# A nanobody against an excisionase-family DNA-binding protein

The target was an excisionase-family DNA-binding protein from Caldicellulosiruptor acetigenus, or possibly one domain of it. Its binding site combined a largely nonpolar helical surface with a short strand near the C-terminus.

Target sequence: MEIINLQKQREKIKRATYNIEEIAKLLGVSYKLASKLVHSKGFPKIQIGRRILVPKDLFWDWLKTNPEIKI

Starting nanobody: QVQLQESGGGLVQPGGSLTLSCAASGYRPIIPMDGWFRQAPGKENEGVAAIYISEGKITYADSVKGRFTISRDNAKDTVYLRMNSLKPEDTAIYYCASIVRKEKNSKIKFYWGQGTQVTVSS

Modelled complex:
């Protein structure tokens, strides 16, 4: 029960977030540009060690505010 | 300052066609990407199609390849999405989006339209 629940929780987190590669594909930009965007101040992200996860709902809500990012 | 206005949505039967338009106004000197996104009720946002103007590359979501065509009229500063062989699964609010850059290595500004509803009833 608990081991199975942990695996299901990890899979839900993966489905609830984008990584940088997925952001690049979604926005249709190079990985290099997507990385600059995601690392910039104000971009909606969660940093876990060396990984950056982008909450899907936060990303879309943020994008609809017509944000400006200095790169 | 930059505004994106979608139009052309509506109700169609399965197998039907629609063409969406996104008219842009305002100063857009460098446009790395124009694209279409959609969100169906209870579903995640999905990228549908994009044009990378400097690369001359076009991409589509797998779910729409062969049925949807993105194009751009530079003179009118308008992006189109021609949607053929529509399915109930294509029912969503469709948004146009643009990434604009003033100069190389400068600020990037994202623009997002208001959305237009497409309904494909079975």
């Amino acid at each position: 029960m608990e081991i199975i629940n942990l695996q299901k929780q990890r899979e839900k987190i993966k489905r609830a977030t984008y990584n940088i590669e997925e952001i690049a594909k979604l926005l249709g930009v190079s990985y290099k540009l997507a990385s600059k965007l995601v690392h910039s101040k104000g971009f909606p992200k969660i940093q876990i060690g060396r990984r950056i996860l982008v909450p899907k709902d936060l990303f879309w809500d943020w994008l609809k505010t017509n944000p400006e990012i200095k790169i | 300052q930059v505004q994106l206005q979608e139009s052309g949505g509506g109700l169609v039967q399965p197998g039907g066609s629609l063409t969406l338009s996104c008219a842009a106004s305002g100063y857009r000197p460098i446009i790395p990407m124009d694209g279409w996104f959609r969100q169906a009720p209870g579903k995640e946002n999905e990228g549908v199609a994009a044009i990378y103007i400097s690369e001359g590359k076009i991409t589509y979501a797998d779910s729409v390849k062969g049925r949807f065509t993105i194009s751009r009229d530079n003179a009118k500063d308008t992006v189109y999405l021609r949607m053929n062989s529509l399915k109930p699964e294509d029912t969503a609010i469709y948004y146009c989006a643009s990434i604009v850059r003033k100069e190389k290595n400068s600020k990037i500004k994202f623009y997002w339209g208001q959305g237009t509803q497409v309904t494909v009833s079975s």

Numbering is sequential along each chain and follows no antibody scheme. Nothing was measured experimentally: all structures and binding effects were computed predictions.

At the start, the nanobody's CDR3 loop ran along target residues Asn66 to Ile71. Its framework residues Phe37 and Trp112 lay against target Trp60, while CDR1 and CDR2 approached target Leu27 and Gly28. In each trial, a script mutated the parent, meaning the best design so far.

## Trial 1: Met33Ser

Met33, in the nanobody's CDR1, packed against target Leu27. Replacing it with serine gave a predicted gain, and the variant became the parent.

Ser33 only brushed target Leu27, Gly28 and Val29. Other contacts also disappeared, including the hydrogen bond from binder Tyr52 to target Gly28 and the salt bridge from binder Lys107 to target Glu68. These losses did not explain the gain, though a smaller side chain may have eased crowding.

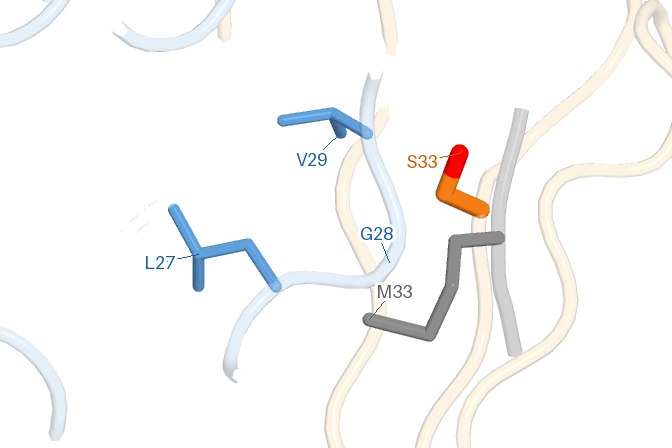
Met33Ser beside target Leu27, Gly28 and Val29, with the old side chain gray, the new one orange and target residues blue. Throughout, dashed lines are the polar contacts of just the one model drawn; the text follows the consensus of the predictions, so the two can differ.

## Trial 2: Lys109Phe

In CDR3, Lys109 hydrogen-bonded to the backbone of target Asn66 and lay against Asn66 and Glu68. The phenylalanine variant ranked far worse.

No reliable binding arrangement emerged. A rigid ring with no hydrogen-bond donor was probably a poor substitute for a flexible amine in these polar surroundings.

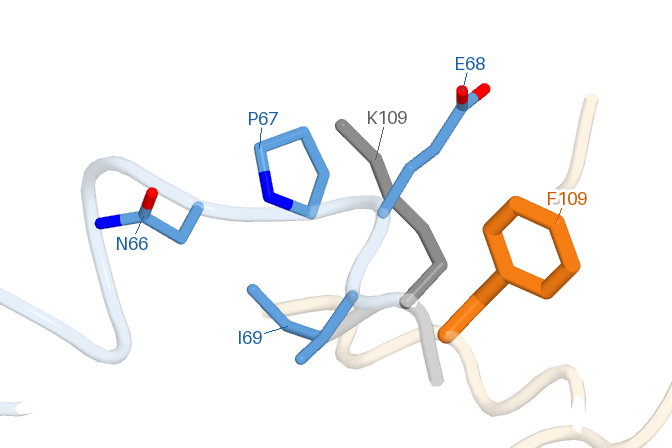
Lys109Phe with target Asn66, Pro67, Glu68 and Ile69.

## Trial 3: Phe110Ile

Phe110 of CDR3 sat among target Leu27, Leu37, Trp62, Leu63 and Pro67, and formed a backbone hydrogen bond with Pro67. Isoleucine here brought a predicted loss.

Ile110 kept the hydrogen bond and three packing partners but no longer reached target Leu27 or Leu37. The shorter, branched side chain apparently left part of this hydrophobic pocket empty.

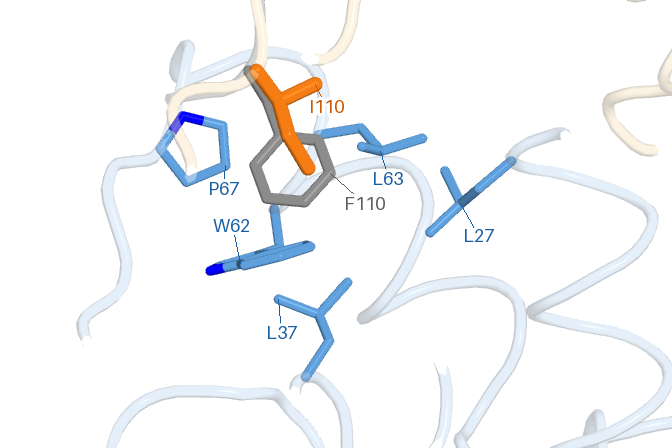
Phe110Ile among target Leu27, Leu37, Trp62, Leu63 and Pro67.

## Trial 4: Ser33Gln and Phe110Leu

Ser33, which grazed target Leu27 to Val29, became glutamine, while the pocket residue Phe110 became leucine. The pair was far inferior by the score.

The complex could not be modelled with confidence. Leucine may have fitted the pocket poorly, or glutamine may have restored unwanted bulk, but their effects could not be separated.

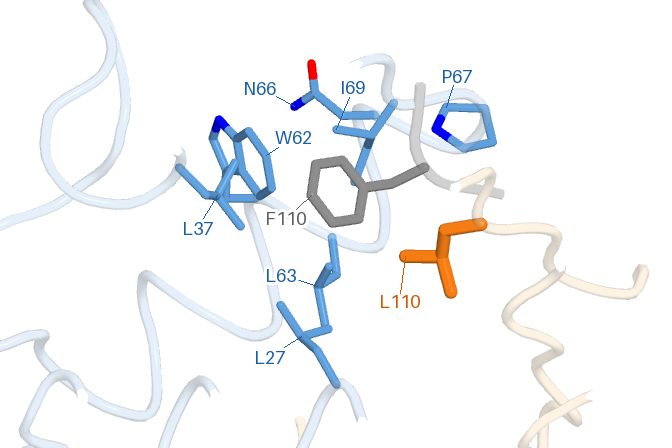
Phe110Leu with target residues including Leu27, Leu37, Trp62, Leu63 and Pro67.

## Trial 5: Lys109Ile

Isoleucine replaced Lys109, the binder's hydrogen-bond donor to the backbone of target Asn66. A large predicted loss followed.

Ile109 still touched target Glu68 but lost Asn66 entirely. Binder Lys107 regained its salt bridge to Glu68, while binder Ile108 came away from target Leu37. Both nonpolar replacements had fared badly, suggesting that the lysine's hydrogen bond helped to seat the loop.

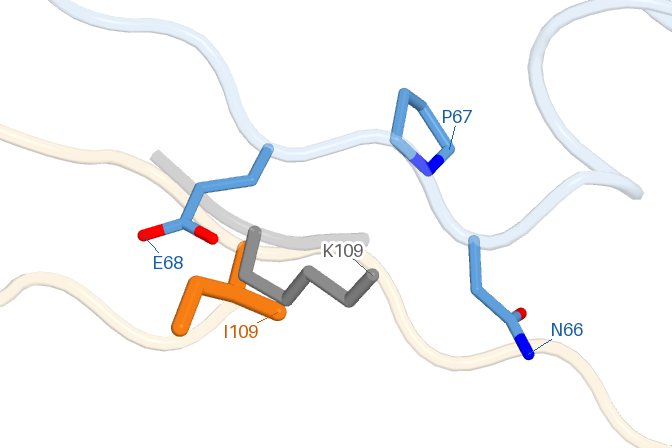
Lys109Ile beside target Asn66, Pro67 and Glu68.

## Trial 6: Ser106Gly, Lys107Trp and Phe110Ser

Three CDR3 residues changed together. Ser106 had packed against target Ile71 and bonded to its backbone, Lys107 had rested on target Glu68, and Phe110 had filled the pocket. The variant ranked worse.

The nanobody shifted on the target. Gly106 kept the backbone bond, and Trp107 lay against target Glu68 and Lys70. Ser110 hydrogen-bonded to the backbone of target Leu63 but gave up most of the pocket packing. That vacancy was a plausible cause, although it was not isolated.

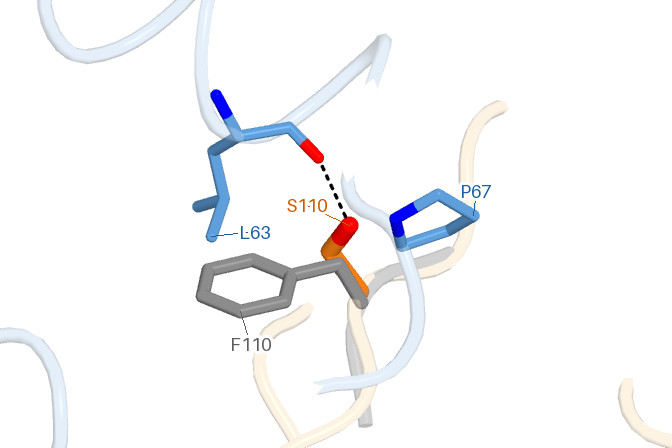
Phe110Ser near target Leu63 and Pro67, with the old binder superimposed on the new pose.

## Trial 7: Ser106Ile

Ser106, the binder residue paired with target Ile71, was changed alone to isoleucine. The ranking was essentially unchanged, and the parent stayed.

Ile106 preserved the backbone hydrogen bond but did not pack against Ile71. This position seemed to work mainly through its main chain.

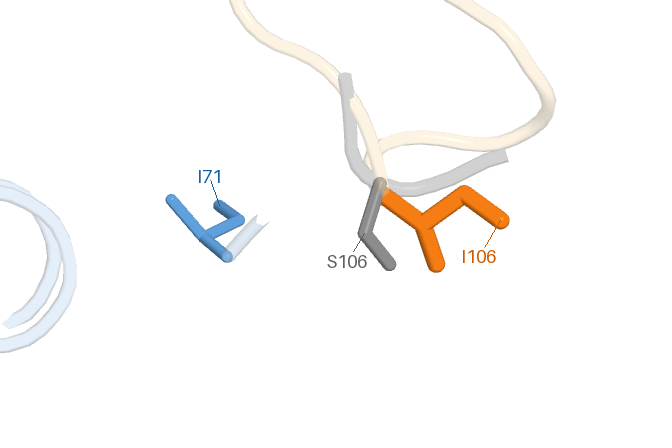
Ser106Ile next to target Ile71.

## Trial 8: Tyr111Lys

Tyr111 of CDR3 made only marginal contact with target Asn66. With lysine in its place, the design was inferior by the score.

Lys111 packed against Asn66, while binder Lys109 lost its hydrogen bond there and formed a salt bridge with target Glu68. Binder Lys102 lost its own bridge to that glutamate. The new lysine may have displaced its neighbor from a more useful interaction.

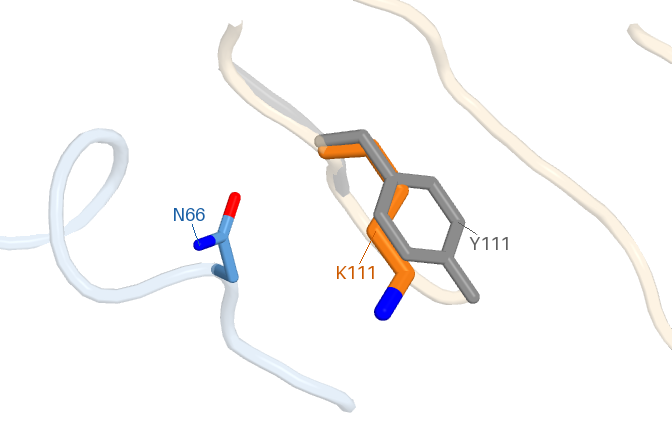
Tyr111Lys beside target Asn66.

## Trial 9: Phe110Trp

Phe110, enclosed by the target's leucines, Trp62 and Pro67, was enlarged to tryptophan. The result was a large predicted loss.

No dependable pose was found. The double ring was probably too large for the pocket. Together with the isoleucine result, this suggested a close match to phenylalanine's size and shape.

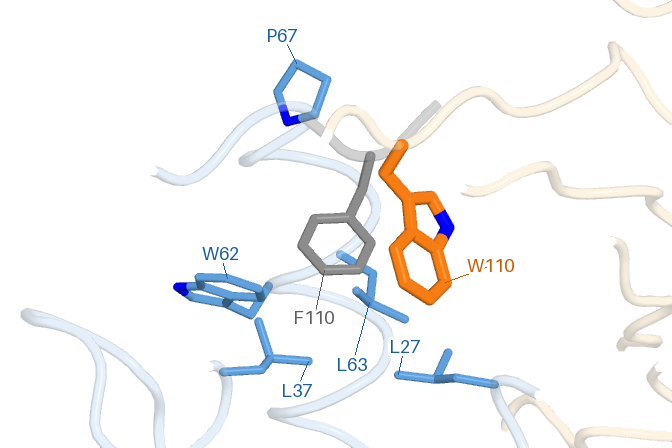
Phe110Trp with target Leu27, Leu37, Trp62, Leu63 and Pro67.

## Trial 10: Arg101Ile, Lys107Ser and Tyr111Leu

In the parent's CDR3, Arg101 grazed target Ile71, Lys107 lay on target Glu68, and Tyr111 brushed target Asn66. Mutating all three produced a design that ranked worse.

Ile101 had no persistent target contact, and Leu111 remained peripheral. Ser107 hydrogen-bonded to target Glu68 and touched Lys70. These modest changes did not account for the loss or single out one mutation.

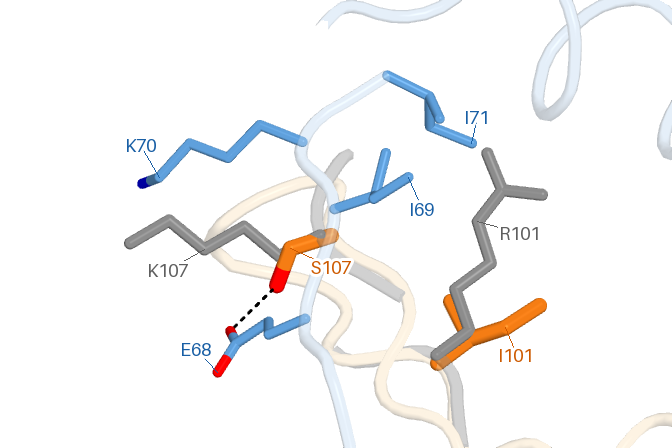
Lys107Ser and Arg101Ile along target Glu68, Ile69, Lys70 and Ile71.

## Trial 11: Pro29Ser and Ile108Leu

Pro29 in CDR1 had no lasting contact with the target. Ile108 in CDR3 packed against target Leu37 and Ile71 and paired with the backbone of Ile69. The double mutant was superior by the score and became the parent.

Ser29 also stayed clear of the target. Leu108 kept the backbone bond and the Ile71 contact, but not the packing on Leu37. No new contact explained the gain. Either a freer CDR1 or leucine's different branching could have contributed.

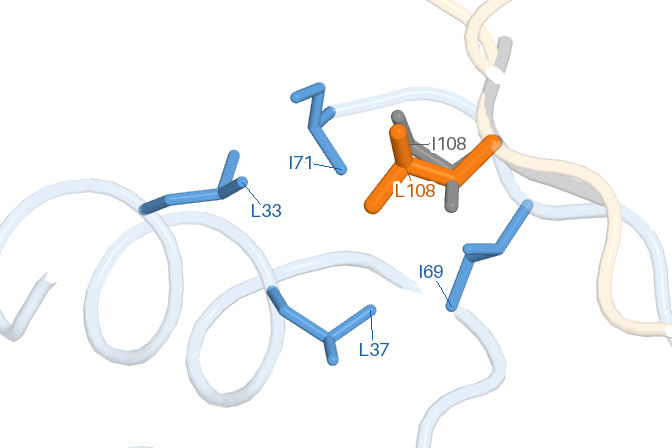
Ile108Leu with target Leu33, Leu37, Ile69 and Ile71.

## Trial 12: Ile99Trp, Leu108Met and Phe110Tyr

Three hydrophobic CDR3 residues were replaced: Ile99 on target Leu27, Leu108 against target Ile69 and Ile71, and Phe110 in the pocket. This combination ranked far worse.

The prediction gave no trustworthy placement. Tryptophan could have crowded target Leu27, and tyrosine could have forced a hydroxyl into nonpolar surroundings, but none of the three mutations was tested alone.

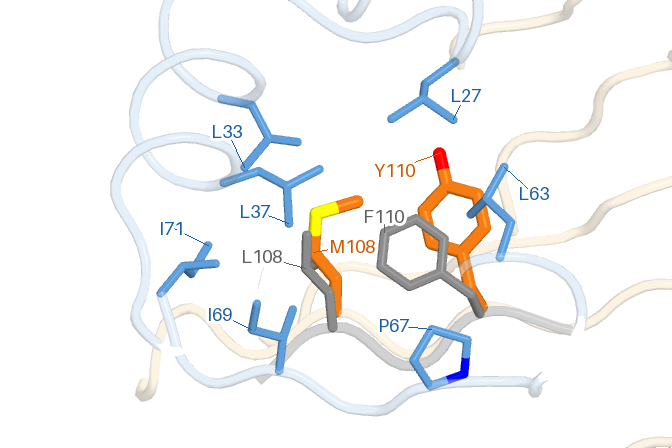
Phe110Tyr and Leu108Met near target Leu27, Leu37, Leu63, Pro67, Ile69 and Ile71, with the variant overlaid on the earlier design's pose.

## Trial 13: Arg101Leu

Arg101 of CDR3 only skimmed target Leu33 and Ile71. Changing it to leucine caused a large predicted loss.

Leu101 made no stable target contact. Binder Ser33 gained a hydrogen bond to the backbone of target Gly28, and binder Lys107 bridged to target Glu68, so the contacts left the loss unexplained. Arginine may have supported the loop's shape, which would also fit the milder loss in trial 10.

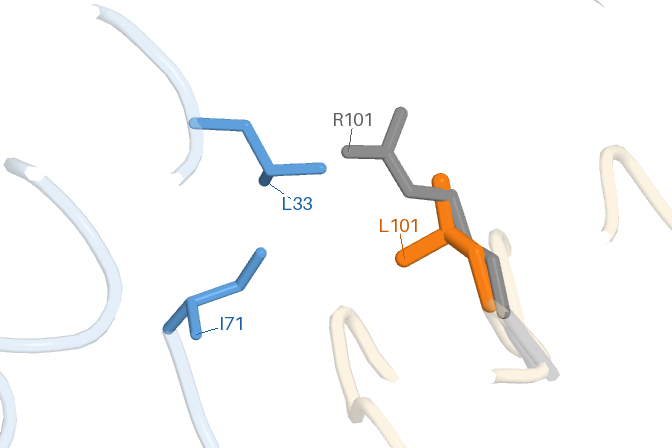
Arg101Leu near target Leu33 and Ile71.

## Trial 14: Lys107Ile

Binder Lys107, lying across target Glu68 and Lys70, became isoleucine. There was no appreciable predicted change, and the parent was retained.

Ile107 packed against the same two residues. A positive charge therefore appeared dispensable here, unlike at position 109, where the same substitution had been costly.

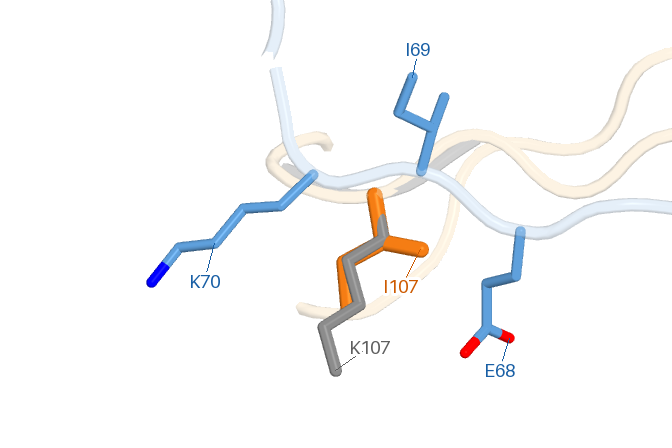
Lys107Ile against target Glu68, Ile69 and Lys70.

## Trial 15: Pro32Ile, Asn105Arg and Ser106Gly

Neither Pro32 in CDR1 nor Asn105 in CDR3 touched the target consistently, while Ser106 bonded to the backbone of target Ile71. Together, the three mutations yielded a predicted gain and a new parent.

Ile32 and Arg105 just reached target Leu33 and Lys70, respectively, and Gly106 kept the backbone bond. Binder Lys107 left target Glu68. New hydrogen bonds appeared farther away, from binder Asn45, Tyr52 and Tyr60 to target Lys64, Gly28 and Lys25, respectively. Altered loops may have let the nanobody settle more closely, though no single mutation could be credited.

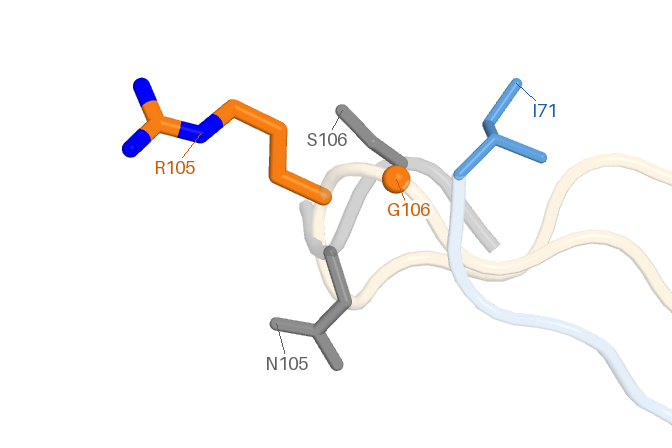
Ser106Gly and Asn105Arg near target Ile71.

## Trial 16: Ala50Gly and Ile51Asn

In CDR2, Ala50 lightly touched target Lys25 through Gly28, and Ile51 grazed Gly28. The double mutant ranked about level with the parent and was not adopted.

Neither new residue held a target contact. Hydrogen bonds from binder Asn45, Tyr52 and Thr59 to target Lys64, Gly28 and Lys25 also vanished. The unchanged ranking suggested that these peripheral bonds were not essential.

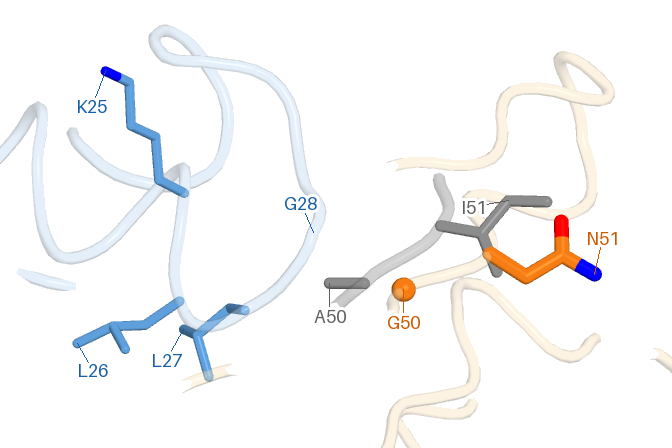
Ala50Gly and Ile51Asn beside target Lys25, Leu26, Leu27 and Gly28.

## The resulting design and what the target favored

The best design came from trial 15. It carried Pro29Ser, Pro32Ile, Met33Ser, Asn105Arg, Ser106Gly and Ile108Leu, had a confidently predicted interface, and ranked far better than the start.

Final nanobody: QVQLQESGGGLVQPGGSLTLSCAASGYRSIIISDGWFRQAPGKENEGVAAIYISEGKITYADSVKGRFTISRDNAKDTVYLRMNSLKPEDTAIYYCASIVRKEKRGKLKFYWGQGTQVTVSS

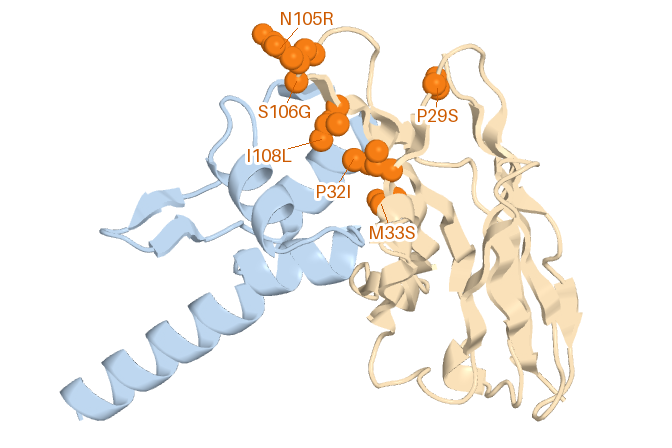
The whole final complex, with the target pale blue, the binder pale orange and side chains that differ from the start as orange spheres.

The predictions favored a CDR3 that paired its backbone with the target's C-terminal segment, joining binder positions 106, 108 and 110 to target Ile71, Ile69 and Pro67. Phenylalanine was preferred at 110, filling the pocket of target Leu27, Leu37, Trp62, Leu63 and Pro67. So was lysine at 109, where it could hydrogen-bond to the backbone of target Asn66.

Nonpolar side chains surrounded this core in the final model. Binder Leu108 packed against target Leu37 and Ile71, Ile99 against target Leu27, and framework Phe37 and Trp112 against target Trp60. At binder position 33, small, polar serine was favored over methionine and ultimately bonded to the backbone of target Leu27. Positions 106 and 107 each tolerated isoleucine without benefit.

The predictions argued against resizing Phe110, making Lys109 nonpolar, putting lysine at 111, or exchanging Arg101 for an aliphatic residue despite its slight contact. Extra polar contacts at the rim did not make up for disturbing these positions.